# Along a Strand of BP74: Shaping a Minibinder Interface

A tyrosine sits on a loop of the bacterial BP74 N-terminal domain-containing protein, offering a ring to lean against and a hydroxyl for hydrogen bonds. Our 88-residue minibinder meets this tyrosine and pairs its own second strand with a strand of the target. Every structure and outcome here is a computer prediction, and none comes from a laboratory measurement.

Target sequence: MPRYFAFMQREDQEFVFELTDEEKIAHARRILSGEEKQEVHVMGQIRPGAKSYNPGWDYHVLPDSVRFFQMAIEVCDANMQYVEDHLDEAGGAFLPGYYWCPWDSTLTREVAP

Starting binder sequence: NSEEVLAKSVKELVRYLRSLVRRLGIDSKEIERIIEEIDRNAETITPDELAELLEELAAEFRREGHIVMFVFEPDKGRPVVHVIVQFN

Computed backbone of the complex, before any changes:
């Protein structure tokens, strides 16, 4: 059964993503409960297209691509608004492979269905 | 297209990187030197030291025309690294 989680970057805007993998759902809950002691961030592969669970943005993260990371060495860091404004460019030189790793992303809550 | 591999140890990372260099047909002494340094220090290298070498390595792959990304997972005291290769 899918579960939904939100993350934020330094600002008030939330980005909601879907998880279907039980291990990743459990990991997200450990992050939110404080059992995961390390500061971790959210990344994944994006696709153009709004999802009903993420109505503020014209793109979404593929559920199976989501992972939590401490550090990323690469060209995938961008804020939500910059991605929105340059979505037509994503998957080329901007966000190669559609990988998006917003370094200041922080899980904030599990979203009720 | 992309290729993604999870390396659960520094030795797995080195093995994958050497295979990648071979498959991409890369003949670069600088890339080989960095990989060898990682391999030589595999038992003692810290995540911060590894990150510095991987930053250099990613830059050298880019000079050879390849985008290679390294993503560290949350870990309990040892590096676990995803290697993501974007083929253009």
């Amino acid at each position: 059964m899918p579960r939904y989680f939100a993350f934020m970057q330094r600002e008030d805007q939330e980005f909601v993503f879907e998880l279907t993998d039980e291990e990743k759902i459990a990991h997200a809950r450990r992050i939110l409960s404080g059992e995961e002691k390390q500061e971790v961030h959210v990344m994944g592969q994006i696709r153009p297209g709004a999802k009903s669970y993420n109505p503020g943005w014209d793109y979404h993260v593929l559920p199976d691509s989501v992972r939590f990371f401490q550090m990323a060495i690469e060209v995938c860091d961008a804020n939500m608004q910059y991605v929105e404004d340059h979505l037509d460019e994503a998957g080329g030189a901007f966000l190669p492979g559609y990988y998006w790793c917003p370094w200041d992303s922080t899980l904030t809550r599990e979203v009720a269905p | 297209n992309s290729e993604e591999v999870l390396a659960k140890s520094v030795k797995e990372l080195v093995r994958y990187l050497r295979s990648l260099v071979r498959r991409l047909g890369i003949d670069s002494k600088e890339i080989e030197r960095i990989i060898e340094e990682i391999d030589r220090n595999a038992e003692t290298i810290t995540p911060d030291e590894l990150a510095e070498l991987l930053e250099e390595l990613a830059a050298e792959f880019r000079r050879e025309g390849h985008i290679v990304m390294f993503v560290f997972e949350p870990d309990k005291g040892r590096p676990v690294v995803h290697v993501i290769v974007q083929f253009n």

Each design mutates the baseline, meaning the best binder so far, and is compared with it. Mutations carry forward only when a design becomes the new baseline.

## The tyrosine and arginine flank

Problem: Binder S2, on the first strand, hydrogen-bonds to that tyrosine, target Y99. What does S2L do?

Solution: The score is essentially unmoved. Leucine cannot make serine's side-chain hydrogen bond, but the modelled complex is too uncertain to show what it does instead.

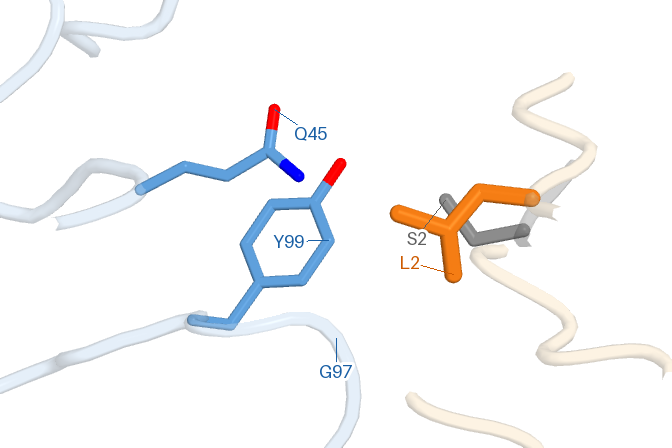
S2L near target Q45, G97 and Y99, with the old side chain gray, the new one orange and target residues blue. These views use one predicted model apiece and draw its polar contacts as dashes; the description keeps to bonds found in a majority of the models.

Problem: On the binder's third strand, H82 rests against target R67 and hydrogen-bonds to it, while I84 leans on target Y99. How does H82Q+I84F fare?

Solution: Predicted binding stays about level. With no reliable placement of the binder, neither mutation's contacts can be read.

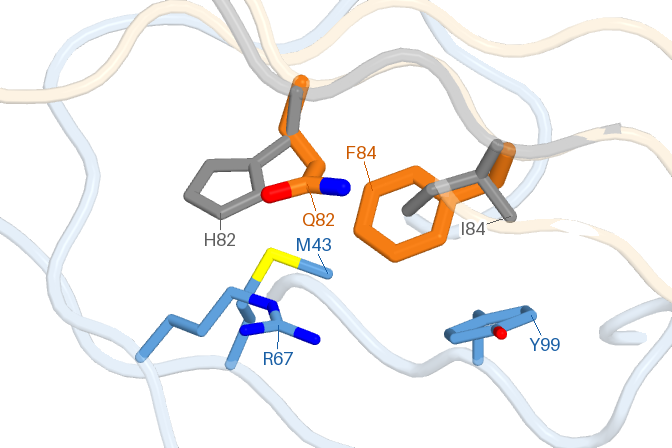
H82Q+I84F with target M43, R67 and Y99.

## The paired strands

Problem: Binder F70, on the second strand, lies against target I73 and shares a backbone hydrogen bond with it. What about F70W?

Solution: This is a poorer predicted binder. Its position on the target is uncertain, though the larger ring may be hard to accommodate.

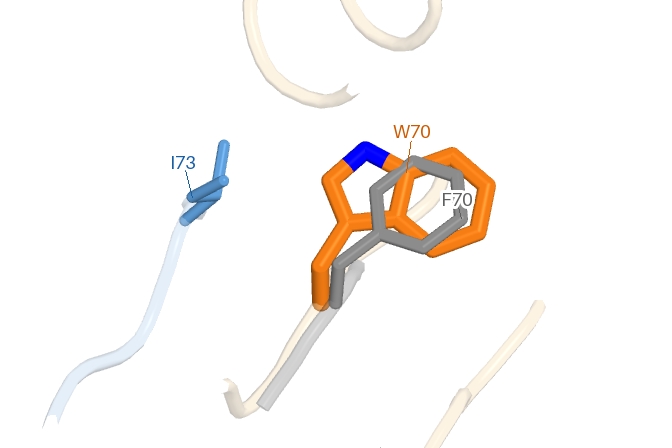
F70W laid onto the earlier design's pose, beside target I73.

Problem: Further along that strand, binder E73 only grazes target F68 and Q70. What happens with F70I+E73K?

Solution: The pair is expected to hurt. No dependable complex emerges, and the cost could come from the lost ring, the reversed charge or both.

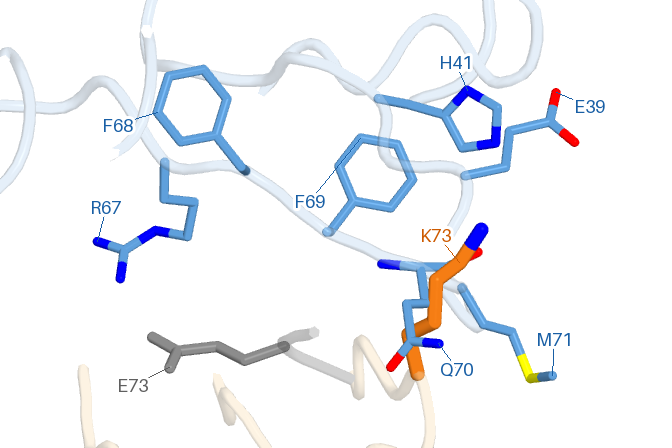
E73K laid onto the earlier design's pose, near target E39, R67, F68 and Q70.

Problem: Binder F72 pairs its backbone with target Q70 and M71, and also nestles against that methionine. Does F72L matter?

Solution: By the score, hardly at all. Leucine keeps the position hydrophobic, but its contacts cannot be assigned with confidence.

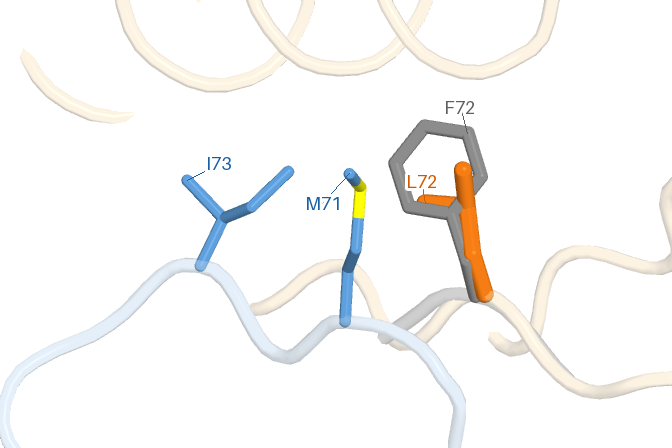
F72L beside target M71 and I73.

## Around target R67

Problem: Binder H82 touches and hydrogen-bonds to target R67. What comes of H82R?

Solution: The design is a far better predicted binder and becomes the baseline. Binder R82 lies against target R67, bringing two positive charges close, and binder D75 loses its backbone hydrogen bond to target Q70. Arginines can stack their flat ends despite their charge, but these contacts do not explain so large a gain.

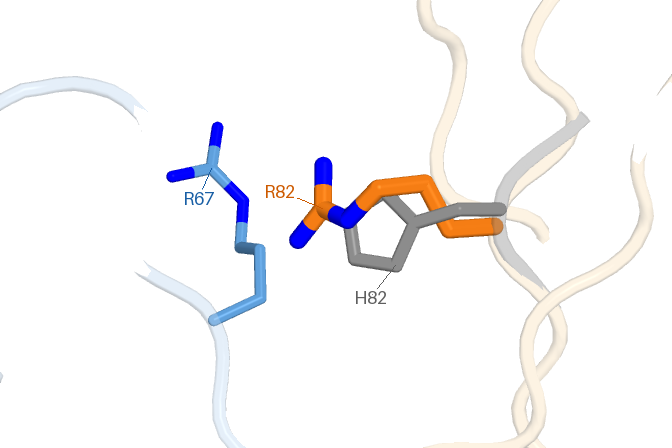
H82R next to target R67.

Problem: Binder E4, on the first strand, forms a salt bridge with target R67 and a hydrogen bond with target Y99. How does E4Y compare?

Solution: It is far inferior by the score. The new tyrosine touches and hydrogen-bonds to target Y99, but the salt bridge is gone. Binder Q86 also shifts from target P96 onto G97, losing its hydrogen bond there. A negative charge is plausibly valuable near two closely spaced arginines.

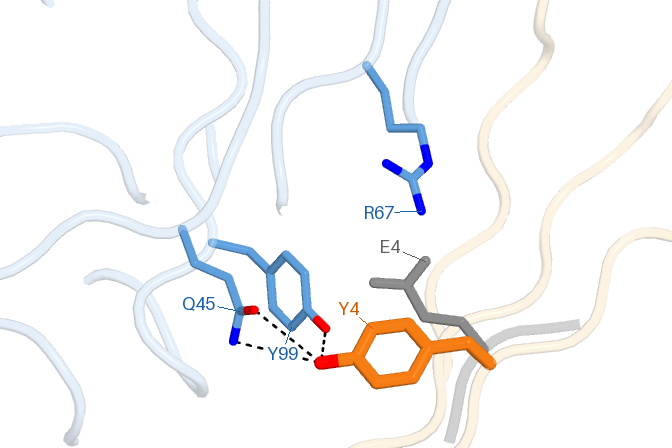
E4Y with target Q45, R67 and Y99.

## The second strand and its neighboring helix

Problem: Late in the second strand, binder P74 sits against target Q38, V40 and Q70. What does P74T bring?

Solution: Threonine makes a poorer predicted binder. It touches target Q38 and E39 and hydrogen-bonds to the latter, while binder F72 gains contact with target I73. The new bonds may not repay the cost of taking a polar group out of water.

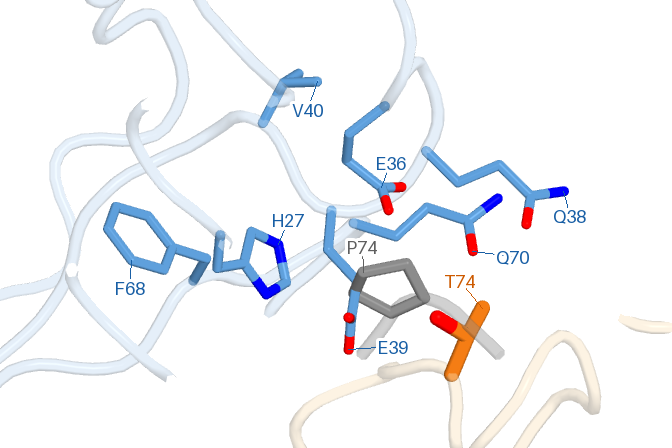
P74T among target Q38, E39, V40 and Q70.

Problem: Binder F72 still rests on target M71, its backbone bonded to target Q70 and M71. What is the effect of F72M?

Solution: It is expected to hurt. The same contacts persist, so they offer no explanation. Methionine's flexibility might be a cost that the ring and the branched leucine largely avoid.

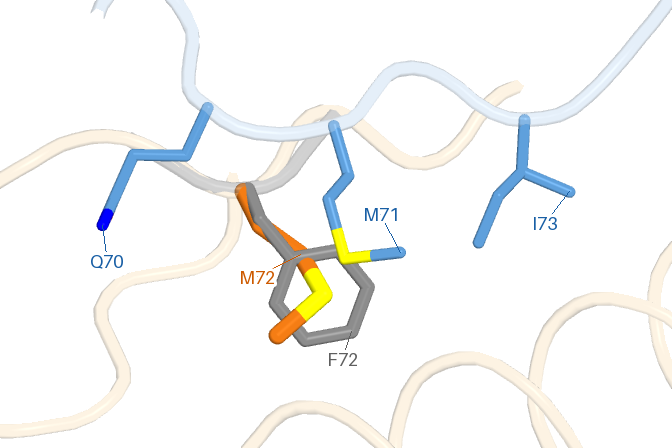
F72M with target Q70, M71 and I73.

Problem: From the binder's third helix, E55 reaches target I73. How does E55I turn out?

Solution: It is superior by the score and joins H82R in the baseline. Binder I55 meets the same target isoleucine, which probably prefers a hydrocarbon neighbor to a charged one.

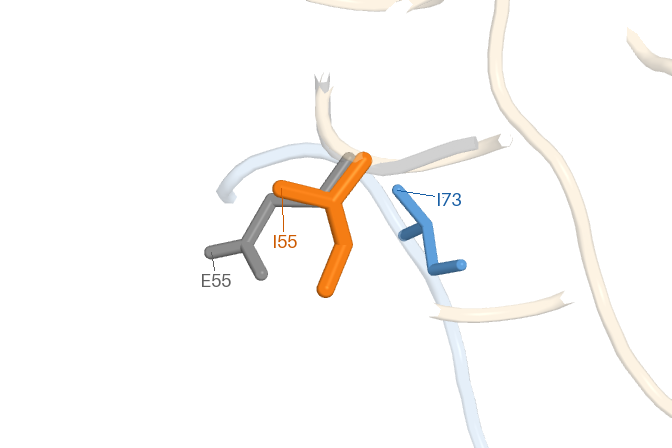
E55I against target I73.

Problem: Binder E73 makes only glancing contact with target R67, F68 and Q70. What follows from E73N?

Solution: The result is a much poorer predicted binder, with no trustworthy bound arrangement. Such light contacts do not account for the loss, although glutamate may help offset the positive charge around target R67.

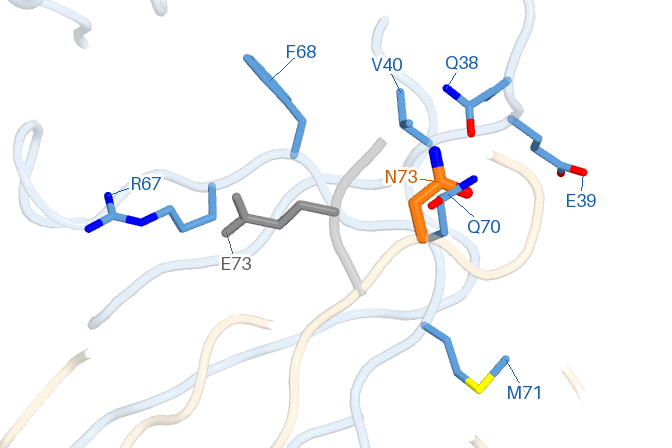
E73N laid onto the earlier design's pose, near target R67, F68 and Q70.

Problem: With I55 in the binder, F72 keeps its contacts with target Q70 and M71. How does F72M do in this setting?

Solution: Again it is inferior by the score. Local contacts survive, but binder Q86 loses its hydrogen bonds to the backbone of target P96 and G97, perhaps reflecting a small shift of the binder.

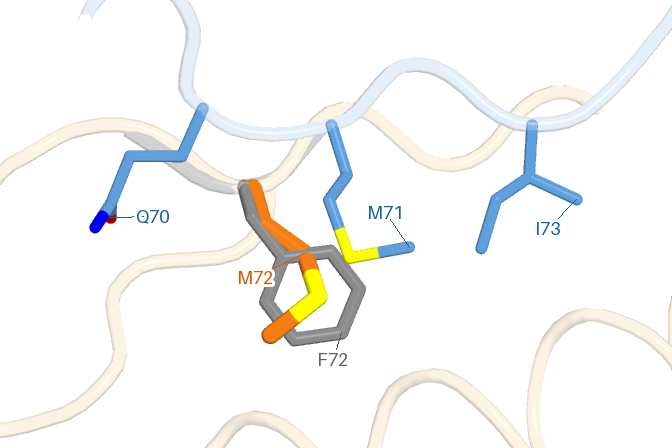
F72M alongside target Q70, M71 and I73.

## The target's loops

Problem: Binder Q86, on the third strand, bonds to the backbone of target P96 and G97 and touches target P96 and Y99. What does Q86F change?

Solution: Predicted binding is about the same. The ring covers target P96, G97 and Y99, so nonpolar contact may be standing in for the hydrogen bonds.

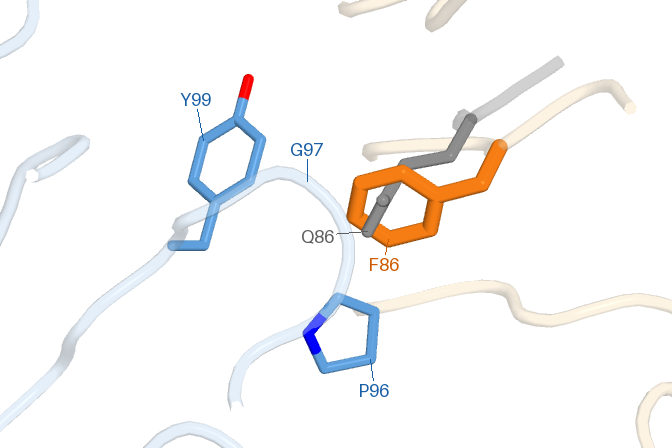
Q86F by target P96, G97 and Y99.

Problem: Binder P74 now touches target V40 and Q70, while binder Q86 holds the loop around target P96. What about P74L+Q86I?

Solution: Together they are expected to help, and both enter the baseline. Binder L74 meets target Q38 and Q70, and binder I86 meets target P96 and Y99. Binder S2 and E73 settle against target Y99 and R67 respectively, while binder D75 loses its backbone bond to target Q38. Better hydrophobic fit is a plausible reason, but neither mutation can claim the credit alone.

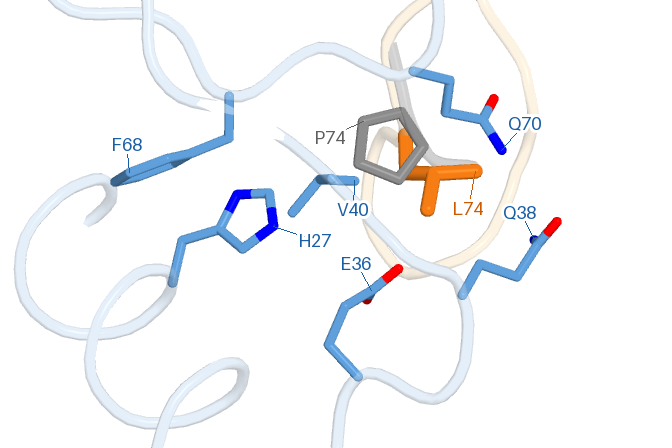
P74L among target Q38, V40, F68 and Q70.

Problem: Binder I84 leans on target Y99. How does I84L perform?

Solution: It gives a poorer predicted binder. Leucine still reaches target Y99, but binder E4 loses both its hydrogen bond and its close contact with that tyrosine. Moving the side chain's branch point may disturb the cluster around the ring.

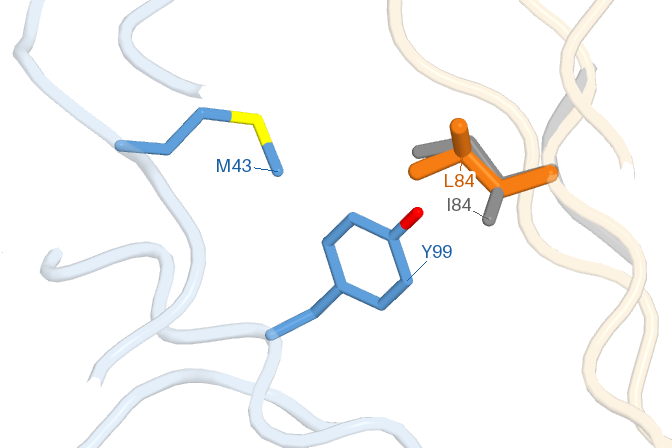
I84L with target M43 and Y99.

## Across the central face

Problem: Binder R62, on the third helix, forms a salt bridge with target E74, and binder V71 tucks against target M43 and F69. What does R62Q+V71N do?

Solution: It is expected to hurt badly. Binder Q62 finds no lasting partner, binder N71 touches target F69 and A72, and binder E73 slips off target R67. Either the broken salt bridge or a polar amide in a greasy patch could be responsible.

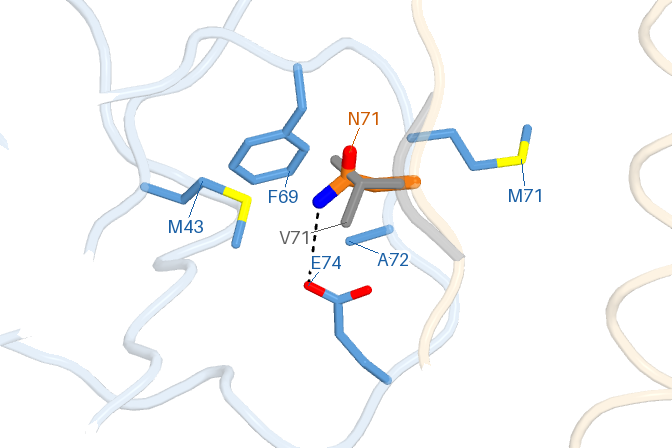
V71N near target M43, F69 and A72.

Problem: Binder R82 lies against the like-charged target R67. How does R82Y compare?

Solution: Tyrosine is inferior by the score. It touches and hydrogen-bonds to target R67, which also gains a salt bridge with binder E73. These attractive-looking contacts leave the preference for arginine unexplained.

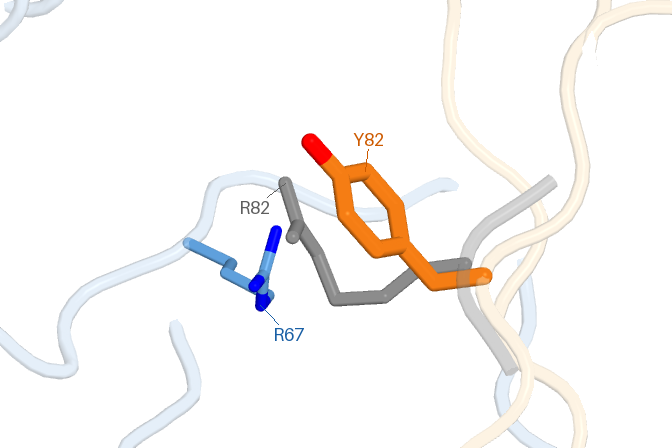
R82Y beside target R67.

Problem: Binder L54, on the third helix, just brushes target I73. Does L54T make a difference?

Solution: The two designs are roughly tied by the score. Threonine's contact is equally faint, suggesting that this position contributes little to the interface.

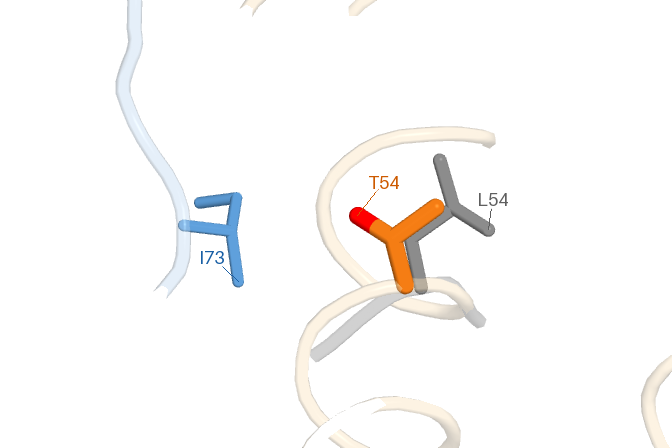
L54T near target I73.

Problem: Binder E73 rests on target R67, and binder L74 on target Q38 and Q70. What happens with E73S+L74P?

Solution: This is a far poorer predicted binder. The serine only skims target E39 and F68, the proline keeps just target Q70, and binder E4 no longer presses against target Y99. Losing the glutamate is a likely contributor, given E73N, but the two effects are not separated here.

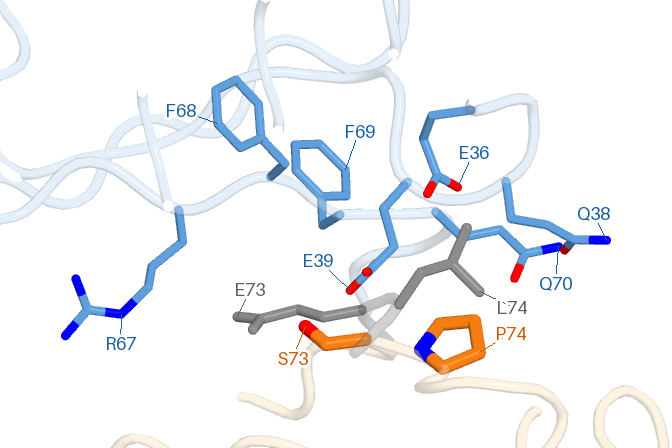
E73S+L74P with target Q38, E39, R67, F68 and Q70.

## What this target wants

The best design overall carries E55I+P74L+H82R+Q86I. It is a far better predicted binder than the start, and its interface is modelled with confidence.

Final binder sequence: NSEEVLAKSVKELVRYLRSLVRRLGIDSKEIERIIEEIDRNAETITPDELAELLIELAAEFRREGHIVMFVFELDKGRPVVRVIVIFN

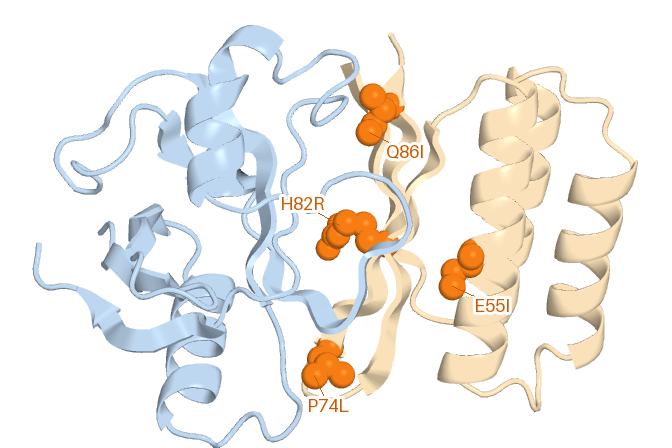
The whole final complex, with the target pale blue, the binder pale orange and side chains that differ from the start as orange spheres.

The predictions favor a binder strand that pairs with target Q70, M71 and I73 through binder F70 and F72. Phenylalanine suits both positions, whereas tryptophan at 70 and methionine at 72 are expected to hurt.

Around that strand, they favor hydrophobic side chains of the right shape: binder I55 on target I73, and isoleucine rather than leucine at binder 84 on target Y99. Binder L74 and I86 are favored as a pair, while threonine at 74 is disfavored despite its hydrogen bonds. Binder V71 on target M43 and F69, and binder R62 opposite target E74, look worth keeping, though they are only tested together.

Near target R67, the predictions favor arginine at binder 82 along with glutamates at binder 4 and 73. Every design that replaces either glutamate is a poorer predicted binder, so avoid trading them away, even where a contact looks slight.